A nanobody against a Caulobacter UPF0311 protein

A loop phenylalanine stood out at this site on the UPF0311 protein ASD47_22965 from Caulobacter, lying between hydrophobic strand residues and a run of charged ones. All structures and binding effects described here were computed, not measured.

Target sequence: MFAVALGLATPVAAQAPADTAPTRLVFEEVVTMGPTQIIGDTPLGRRQRMPITGGTFKGEKLAGRVLPGADWQLVRADGTITINAEYMIETDDKVQIHVHNVGIVRLPKKDGDKFYMWAAPTFEAPIGRYDWLNQAIFVSKVEAAGDKDHPAARILIYQVD

Starting nanobody: QVQLQESGGGLVQAGGSLRLSCAASAADIDKYDMGWYRQAPGKERAAAAAALSTGSIIAADSVKGRFTISRDNAKNTVYLQMNSLKPEDTAVYYCAAWNMLLSSRMYWGQGTQVTVSS

Predicted starting complex, target first:
């Protein structure tokens, strides 16, 4: 005759989720831009194309150059701009990686607030040294980095851990 | 670095017209998107119209056909022609300037009151 201890299971309270998602900066880009090209009103909205003319990127695991591409922007009726950038980057060891960065830019409503400029890049890297880019979710912060004669954006790439 | 000064607000009867002006200083506006925002009592500030540096014109649905934004880069000034005014157009109107590749901030004027009486 074995004794079975009847333990009353206490409800396991769910732990409150952390206020912030765990992310870490993996690299940053400075992307140079050309003059915006206007398509105008289309069935999808007001279309414009901002050429990407080049730039650089650097981080702990990779560094190199930004190759030409474009941001296929859509201007919404409320002035919100969608980011839809496609371009390649080339590492210092000559590996080419496709970048597709999709996001939004919102204007601040009141004095002192900043632009909201965030995106979610995806990467297609060849299998090998940079395959870790294929294996994670990323977010990016977009910041002003140019002047009136040299338009440019800084893009901070964060890996979601 | 862009300083903005609105003028032209006031009291007007419904169906009337006003023209707002926004004089810019400390920078040329030709590289900036320019816009008019408005804040009605108890509401959030919202875009009314914008004249982008690319030549694009954006207007909120509530003002399309009634409000016309224009810019005169030689005078460094942006205008808002407001026609067929309604009581719901009553608000403080703010001029704004921005370029997302140059600055993380928008530049705002102090605002000018527009009151439309019925």
């Amino acid at each position: 005759m074995f004794a079975v201890a009847l333990g009353l299971a206490t409800p396991v309270a769910a732990q409150a989720p952390a206020d912030t998602a765990p992310t870490r900066l993996v690299f940053e880009e400075v992307v140079t831009m050309g003059p915006t090209q206007i398509i105008g009103d289309t069935p999808l909205g007001r279309r414009q194309r901002m050429p990407i003319t080049g730039g650089t990127f650097k981080g702990e695991k990779l560094a190199g150059r930004v190759l030409p591409g474009a941001d296929w922007q859509l201007v919404r009726a409320d002035g919100t701009i969608t980011i839809n950038a496609e371009y390649m980057i080339e590492t210092d060891d000559k590996v080419q990686i496709h970048v597709h960065n999709v996001g939004i830019v919102r204007l601040p409503k009141k004095d002192g607030d900043k632009f909201y400029m965030w995106a979610a890049p995806t990467f297609e890297a060849p299998i090998g040294r940079y395959d870790w880019l294929n294996q994670a979710i990323f977010v990016s912060k977009v910041e002003a980095a140019g002047d009136k004669d040299h338009p440019a954006a800084r893009i901070l790439i964060y890996q979601v851990d | 670095q862009v300083q903005l000064q609105e003028s032209g607000g006031g009291l007007v009867q419904a169906g009337g017209s006003l023209r707002l002006s926004c004089a810019a200083s400390a920078a040329d506006i030709d590289k900036y998107d320019m816009g008019w925002y408005r804040q009605a009592p108890g509401k959030e500030r919202a875009a009314a119209a914008a004249a982008l540096s690319t030549g694009s014109i954006i207007a909120a649905d509530s003002v399309k056909g009634r409000f016309t934004i224009s810019r005169d880069n030689a005078k460094n000034t942006v205008y808002l022609q407001m026609n067929s005014l309604k009581p719901e157009d009553t608000a403080v109107y703010y001029c704004a300037a921005w370029n997302m590749l140059l600055s993380s901030r928008m530049y705002w004027g102090q605002g000018t009151q527009v009151t439309v009486s019925s």

Numbering ran sequentially along each chain, without an antibody scheme. The phenylalanine was the target's F115, contacted by W98, M100, S104 and M106 of the binder's CDR3. The binder's L101 reached the target's M33 and M50, CDR2 lay near target I38 and R46, and framework E44 formed a salt bridge with target K109. Each variant was made from the best design so far, the template, and compared with it.

The variant with L101Q, L102D and R105Y scored below the template. Binder L101 had nestled against the target's M33, M50 and P151, with backbone hydrogen bonds to A145 and G146. Glutamine lost M50 and the A145 bond. D102 only grazed the target's D147, a like charge, while Y105 gained contact with the target's G112 to K114. The polar replacements probably cost more than the tyrosine offered.

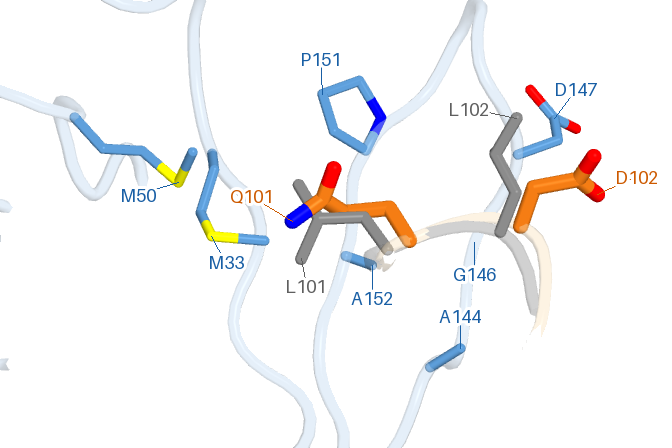
L101Q and L102D near target M33, M50 and D147, with old side chains gray, new ones orange and target residues blue. Dashes in these pictures mark polar contacts in a single prediction; the description keeps to bonds found in a majority of the models.

L52F, T54D and R105E together left predicted affinity about unchanged. F52 reached the target's R46, which leucine had not held, and D54 kept threonine's contact with target I38. E105, like the arginine, made only glancing contact. The added contacts brought no net benefit.

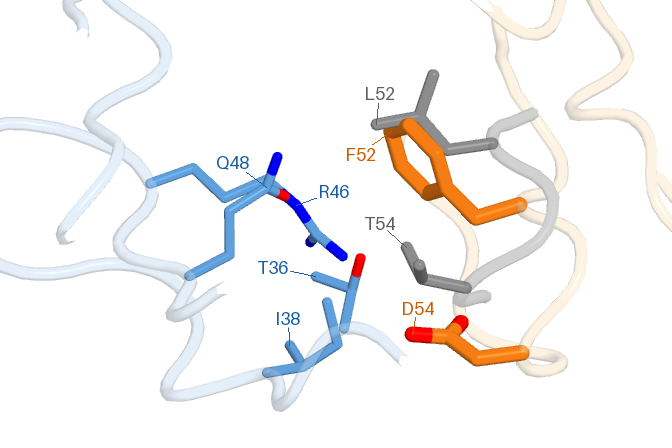
T54D and L52F beside target I38, R46 and Q48.

A variant combining L101F, L102I and R105E scored level with the template. F101 retained the target's M33 and M50 but traded P151 for A153 and lost the A145 bond. I102 lay against target D147 and K148 as leucine had, and E105 had no stable partner. Other hydrophobic side chains thus seemed acceptable at 101 and 102.

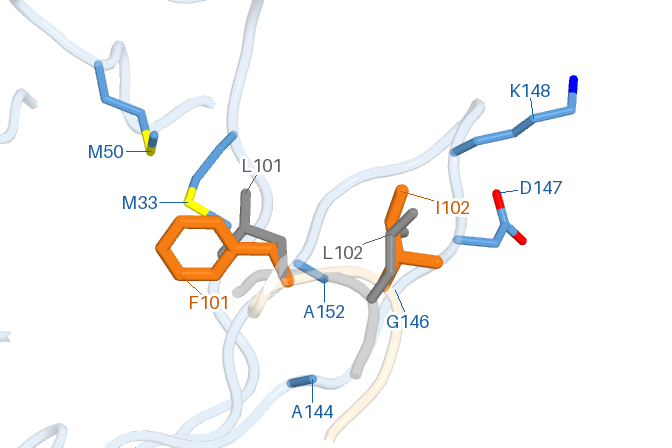
L101F and L102I with target M33, M50, D147 and K148.

With S104N alone, predicted affinity increased. Serine had made a backbone hydrogen bond to the target's F115. Asparagine bonded to the backbone of target A144, and binder L101 gained target A152. The longer amide side chain plausibly tied CDR3 more closely to that strand. This variant became the template.

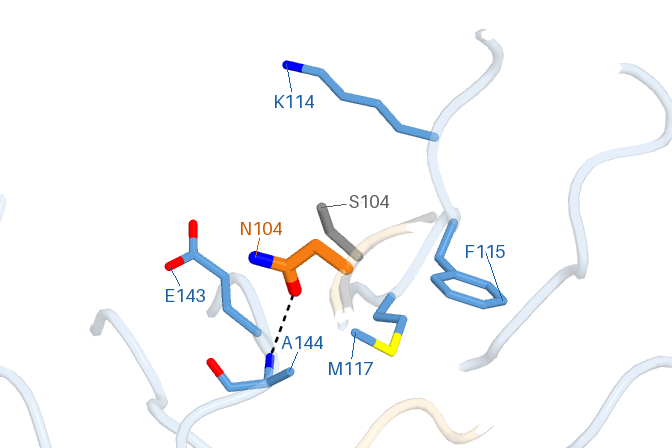
S104N among target K114, F115, E143 and A144.

The combination of T54E, L102Y and R105Y outperformed the template in silico. E54 and Y102 kept their predecessors' target partners, I38 and the D147–K148 pair. Y105 lay along target G112, D113 and K114, where arginine had merely brushed F115, and framework R45 gained a salt bridge to target D111. Tyrosine rings can cover loop backbone and lysine methylenes, which may have helped, although R105Y had also appeared in an inferior variant. All three replacements were carried forward, with none separately credited.

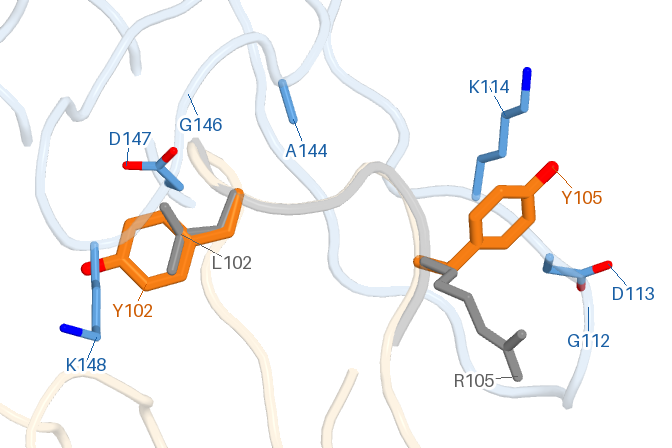
L102Y and R105Y near target G112, D113, K114, D147 and K148.

K31Y, in CDR1, made no appreciable difference to the score. Tyrosine met the target's K148 just as lysine had, while binder L101 lost target M50. Removing a positive charge beside K148 offered no evident gain, and K31 stayed.

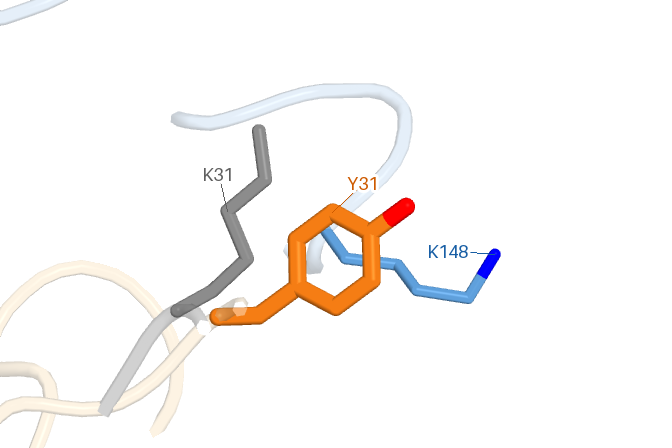
K31Y next to target K148.

Predicted affinity decreased sharply with Y102G, S103G and N104F. The complex could not be modelled reliably, so the new contacts were unknown. The replacements removed the ring beside target D147 and K148 and the amide at 104, whose residue had bonded to target F115 and A144. Adjacent glycines may also have loosened CDR3.

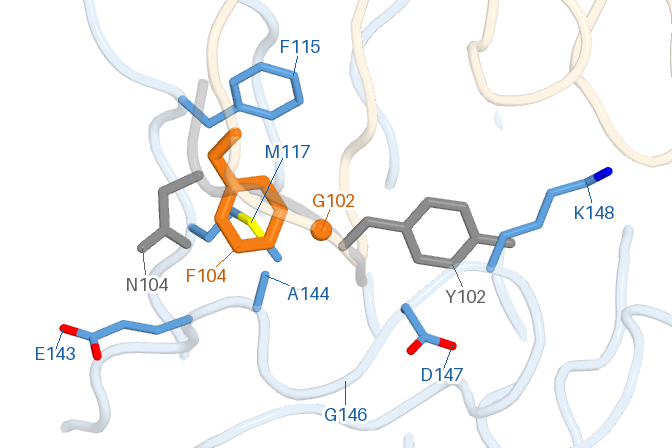
N104F and Y102G with target F115, E143, A144, D147 and K148.

The variant carrying L52R, I58L and W98R was far inferior by the score. R52 gained a hydrogen bond to the target's Q48, and L58 came closer to target R46. R98 still touched target L107 and F115, but put a charge where tryptophan had offered a broad, nonpolar ring. That mismatch was a plausible cause, though not an isolated one.

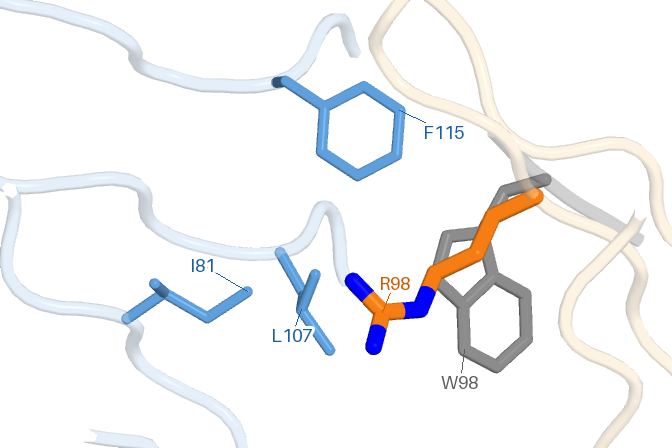
W98R beside target I81, L107 and F115.

On its own, I58L scored about the same as the template and was not kept. Leucine again rested against the target's R46, which isoleucine had only skimmed. This pointed to the arginines as the likelier source of the preceding loss.

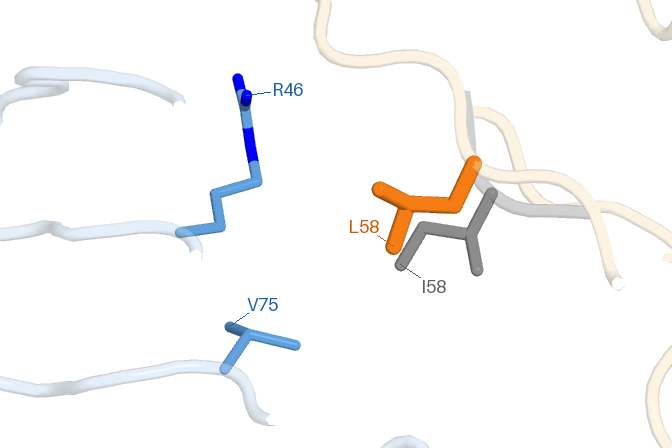
I58L near target R46 and V75.

L52E, W98I and Y102S underperformed badly in silico, and the model gave no trustworthy binding arrangement. L52 had lacked a steady partner, whereas W98 had covered target L107 and F115, and Y102 target D147 and K148. Shrinking both aromatics may have removed too much contact surface.

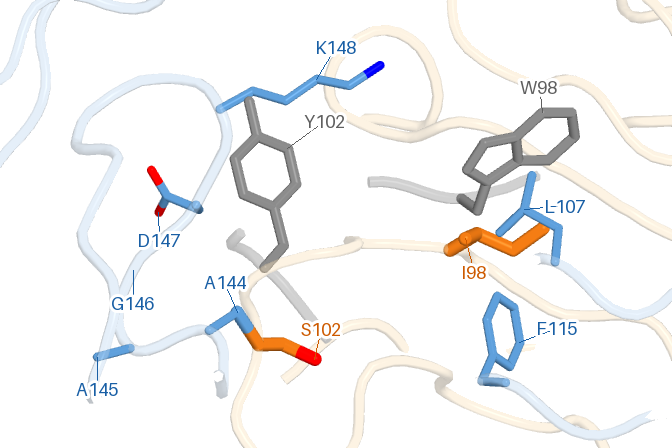
Y102S and W98I with target L107, F115, D147 and K148.

A variant with L52I, Y102W and S103P scored far below the template. I52 scarcely reached the target's Q48, W102 added target G146 to tyrosine's contacts, and P103 lost serine's faint ones. Although unchanged, binder N104 lost target K114, E143 and its backbone bond to F115. The proline next door, or the larger ring, may have distorted the loop.

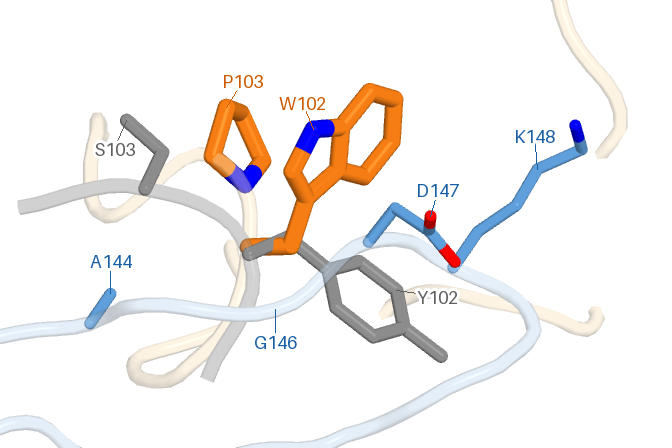
Y102W and S103P near target A144, G146, D147 and K148.

For M100L, Y102I and M106P, predicted affinity decreased. L100 preserved methionine's contacts with the target's V105, F115 and M117, and I102 preserved tyrosine's. P106, however, no longer reached target L107, and binder L101 lost its backbone bond to target A145. A shorter, stiffer residue at 106 may have fitted less well, despite new contacts outside CDR3.

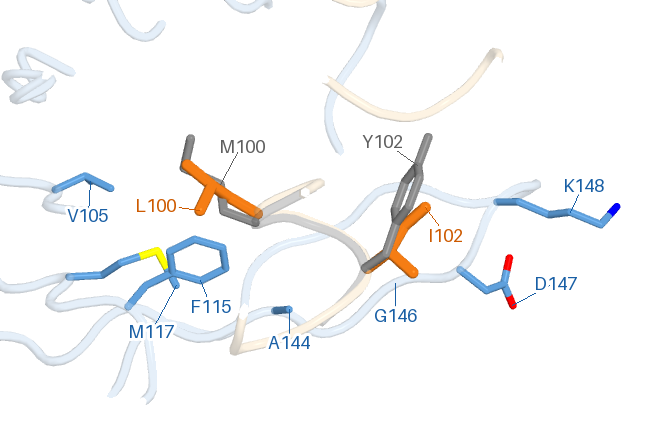
M100L and Y102I with target V105, F115, M117, D147 and K148.

The variant with L52Y, I57P and M100Y was superior by the score. Y100 kept methionine's hydrophobic partners, added the target's I81 and hydrogen-bonded to target Q73, as suits a ring with a polar tip. Y52 settled against target R46 and P57 brushed it, where neither predecessor had held any contact. Binder S56 also gained a backbone bond to R46. Either region could have supplied the gain, and all three replacements entered the template.

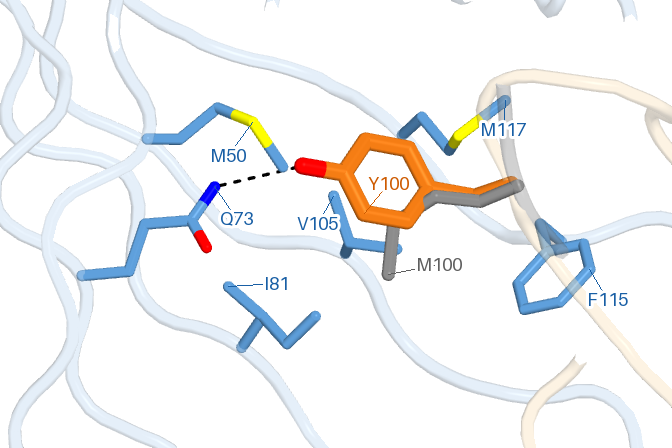
M100Y among target Q73, I81, V105, F115 and M117.

M106W alone caused a large decrease in predicted affinity. Tryptophan touched the same target residues as methionine, L107, P108 and F115, but the binder's W98 lost target L107, L101 lost A152, and Y102 lost P151. The bulky ring probably crowded its neighbours and shifted CDR3.

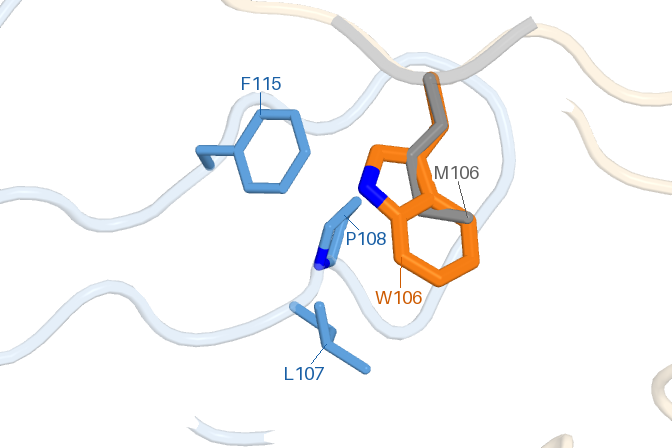
M106W against target L107, P108 and F115.

G55T was inferior by the score. Threonine pressed against the target's I38, which glycine had only grazed, but binder Y52 lost target R46. This part of CDR2 may have needed glycine's small size or backbone freedom.

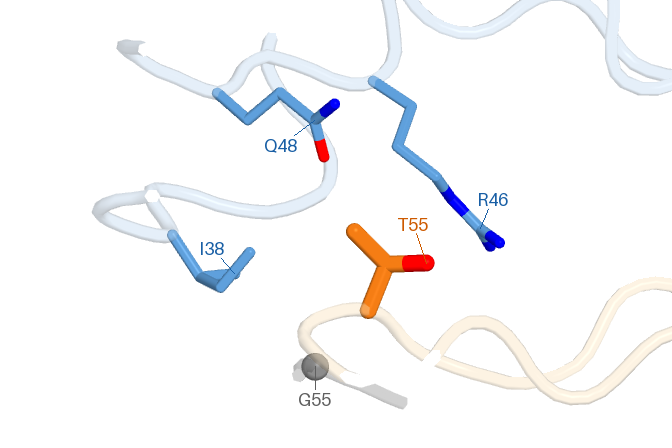
G55T near target I38, R46 and Q48.

The best design overall carried L52Y, T54E, I57P, M100Y, L102Y, N104 from S104N, and R105Y. It scored far above the starting nanobody, and its interface was modelled with confidence.

Final nanobody: QVQLQESGGGLVQAGGSLRLSCAASAADIDKYDMGWYRQAPGKERAAAAAAYSEGSPIAADSVKGRFTISRDNAKNTVYLQMNSLKPEDTAVYYCAAWNYLYSNYMYWGQGTQVTVSS

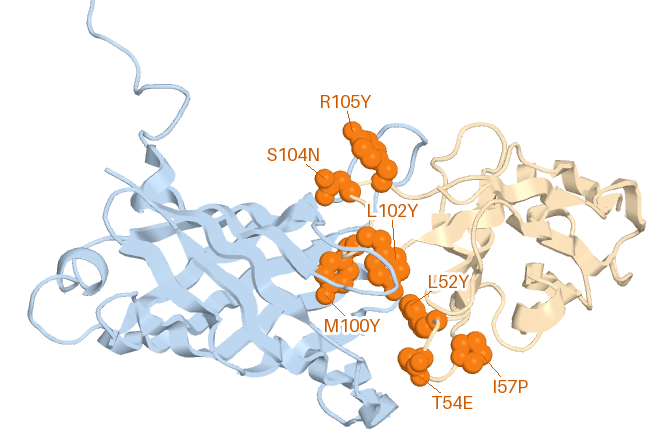
The final complex, with the target pale blue, the binder pale orange and side chains that differ from the start as orange spheres.

The predictions favored a CDR3 that covered the target's F115 patch with tryptophan at binder position 98, tyrosine at 100 reaching target Q73, and flexible methionine at 106. They favored a hydrophobe at 101 against target M33 and M50, asparagine at 104 bonding to the target's A144 backbone, and tyrosines at 102 and 105 along its charged loops. Outside CDR3, the best model placed Y52 against target R46, retained G55 and paired E44 with target K109. The clearest things to avoid were tryptophan at 106 and threonine at 55, each tested alone. Combined replacements also argued, less directly, against arginine or isoleucine at 98, polar or tiny residues at 101 and 102, and glycine or proline at 103.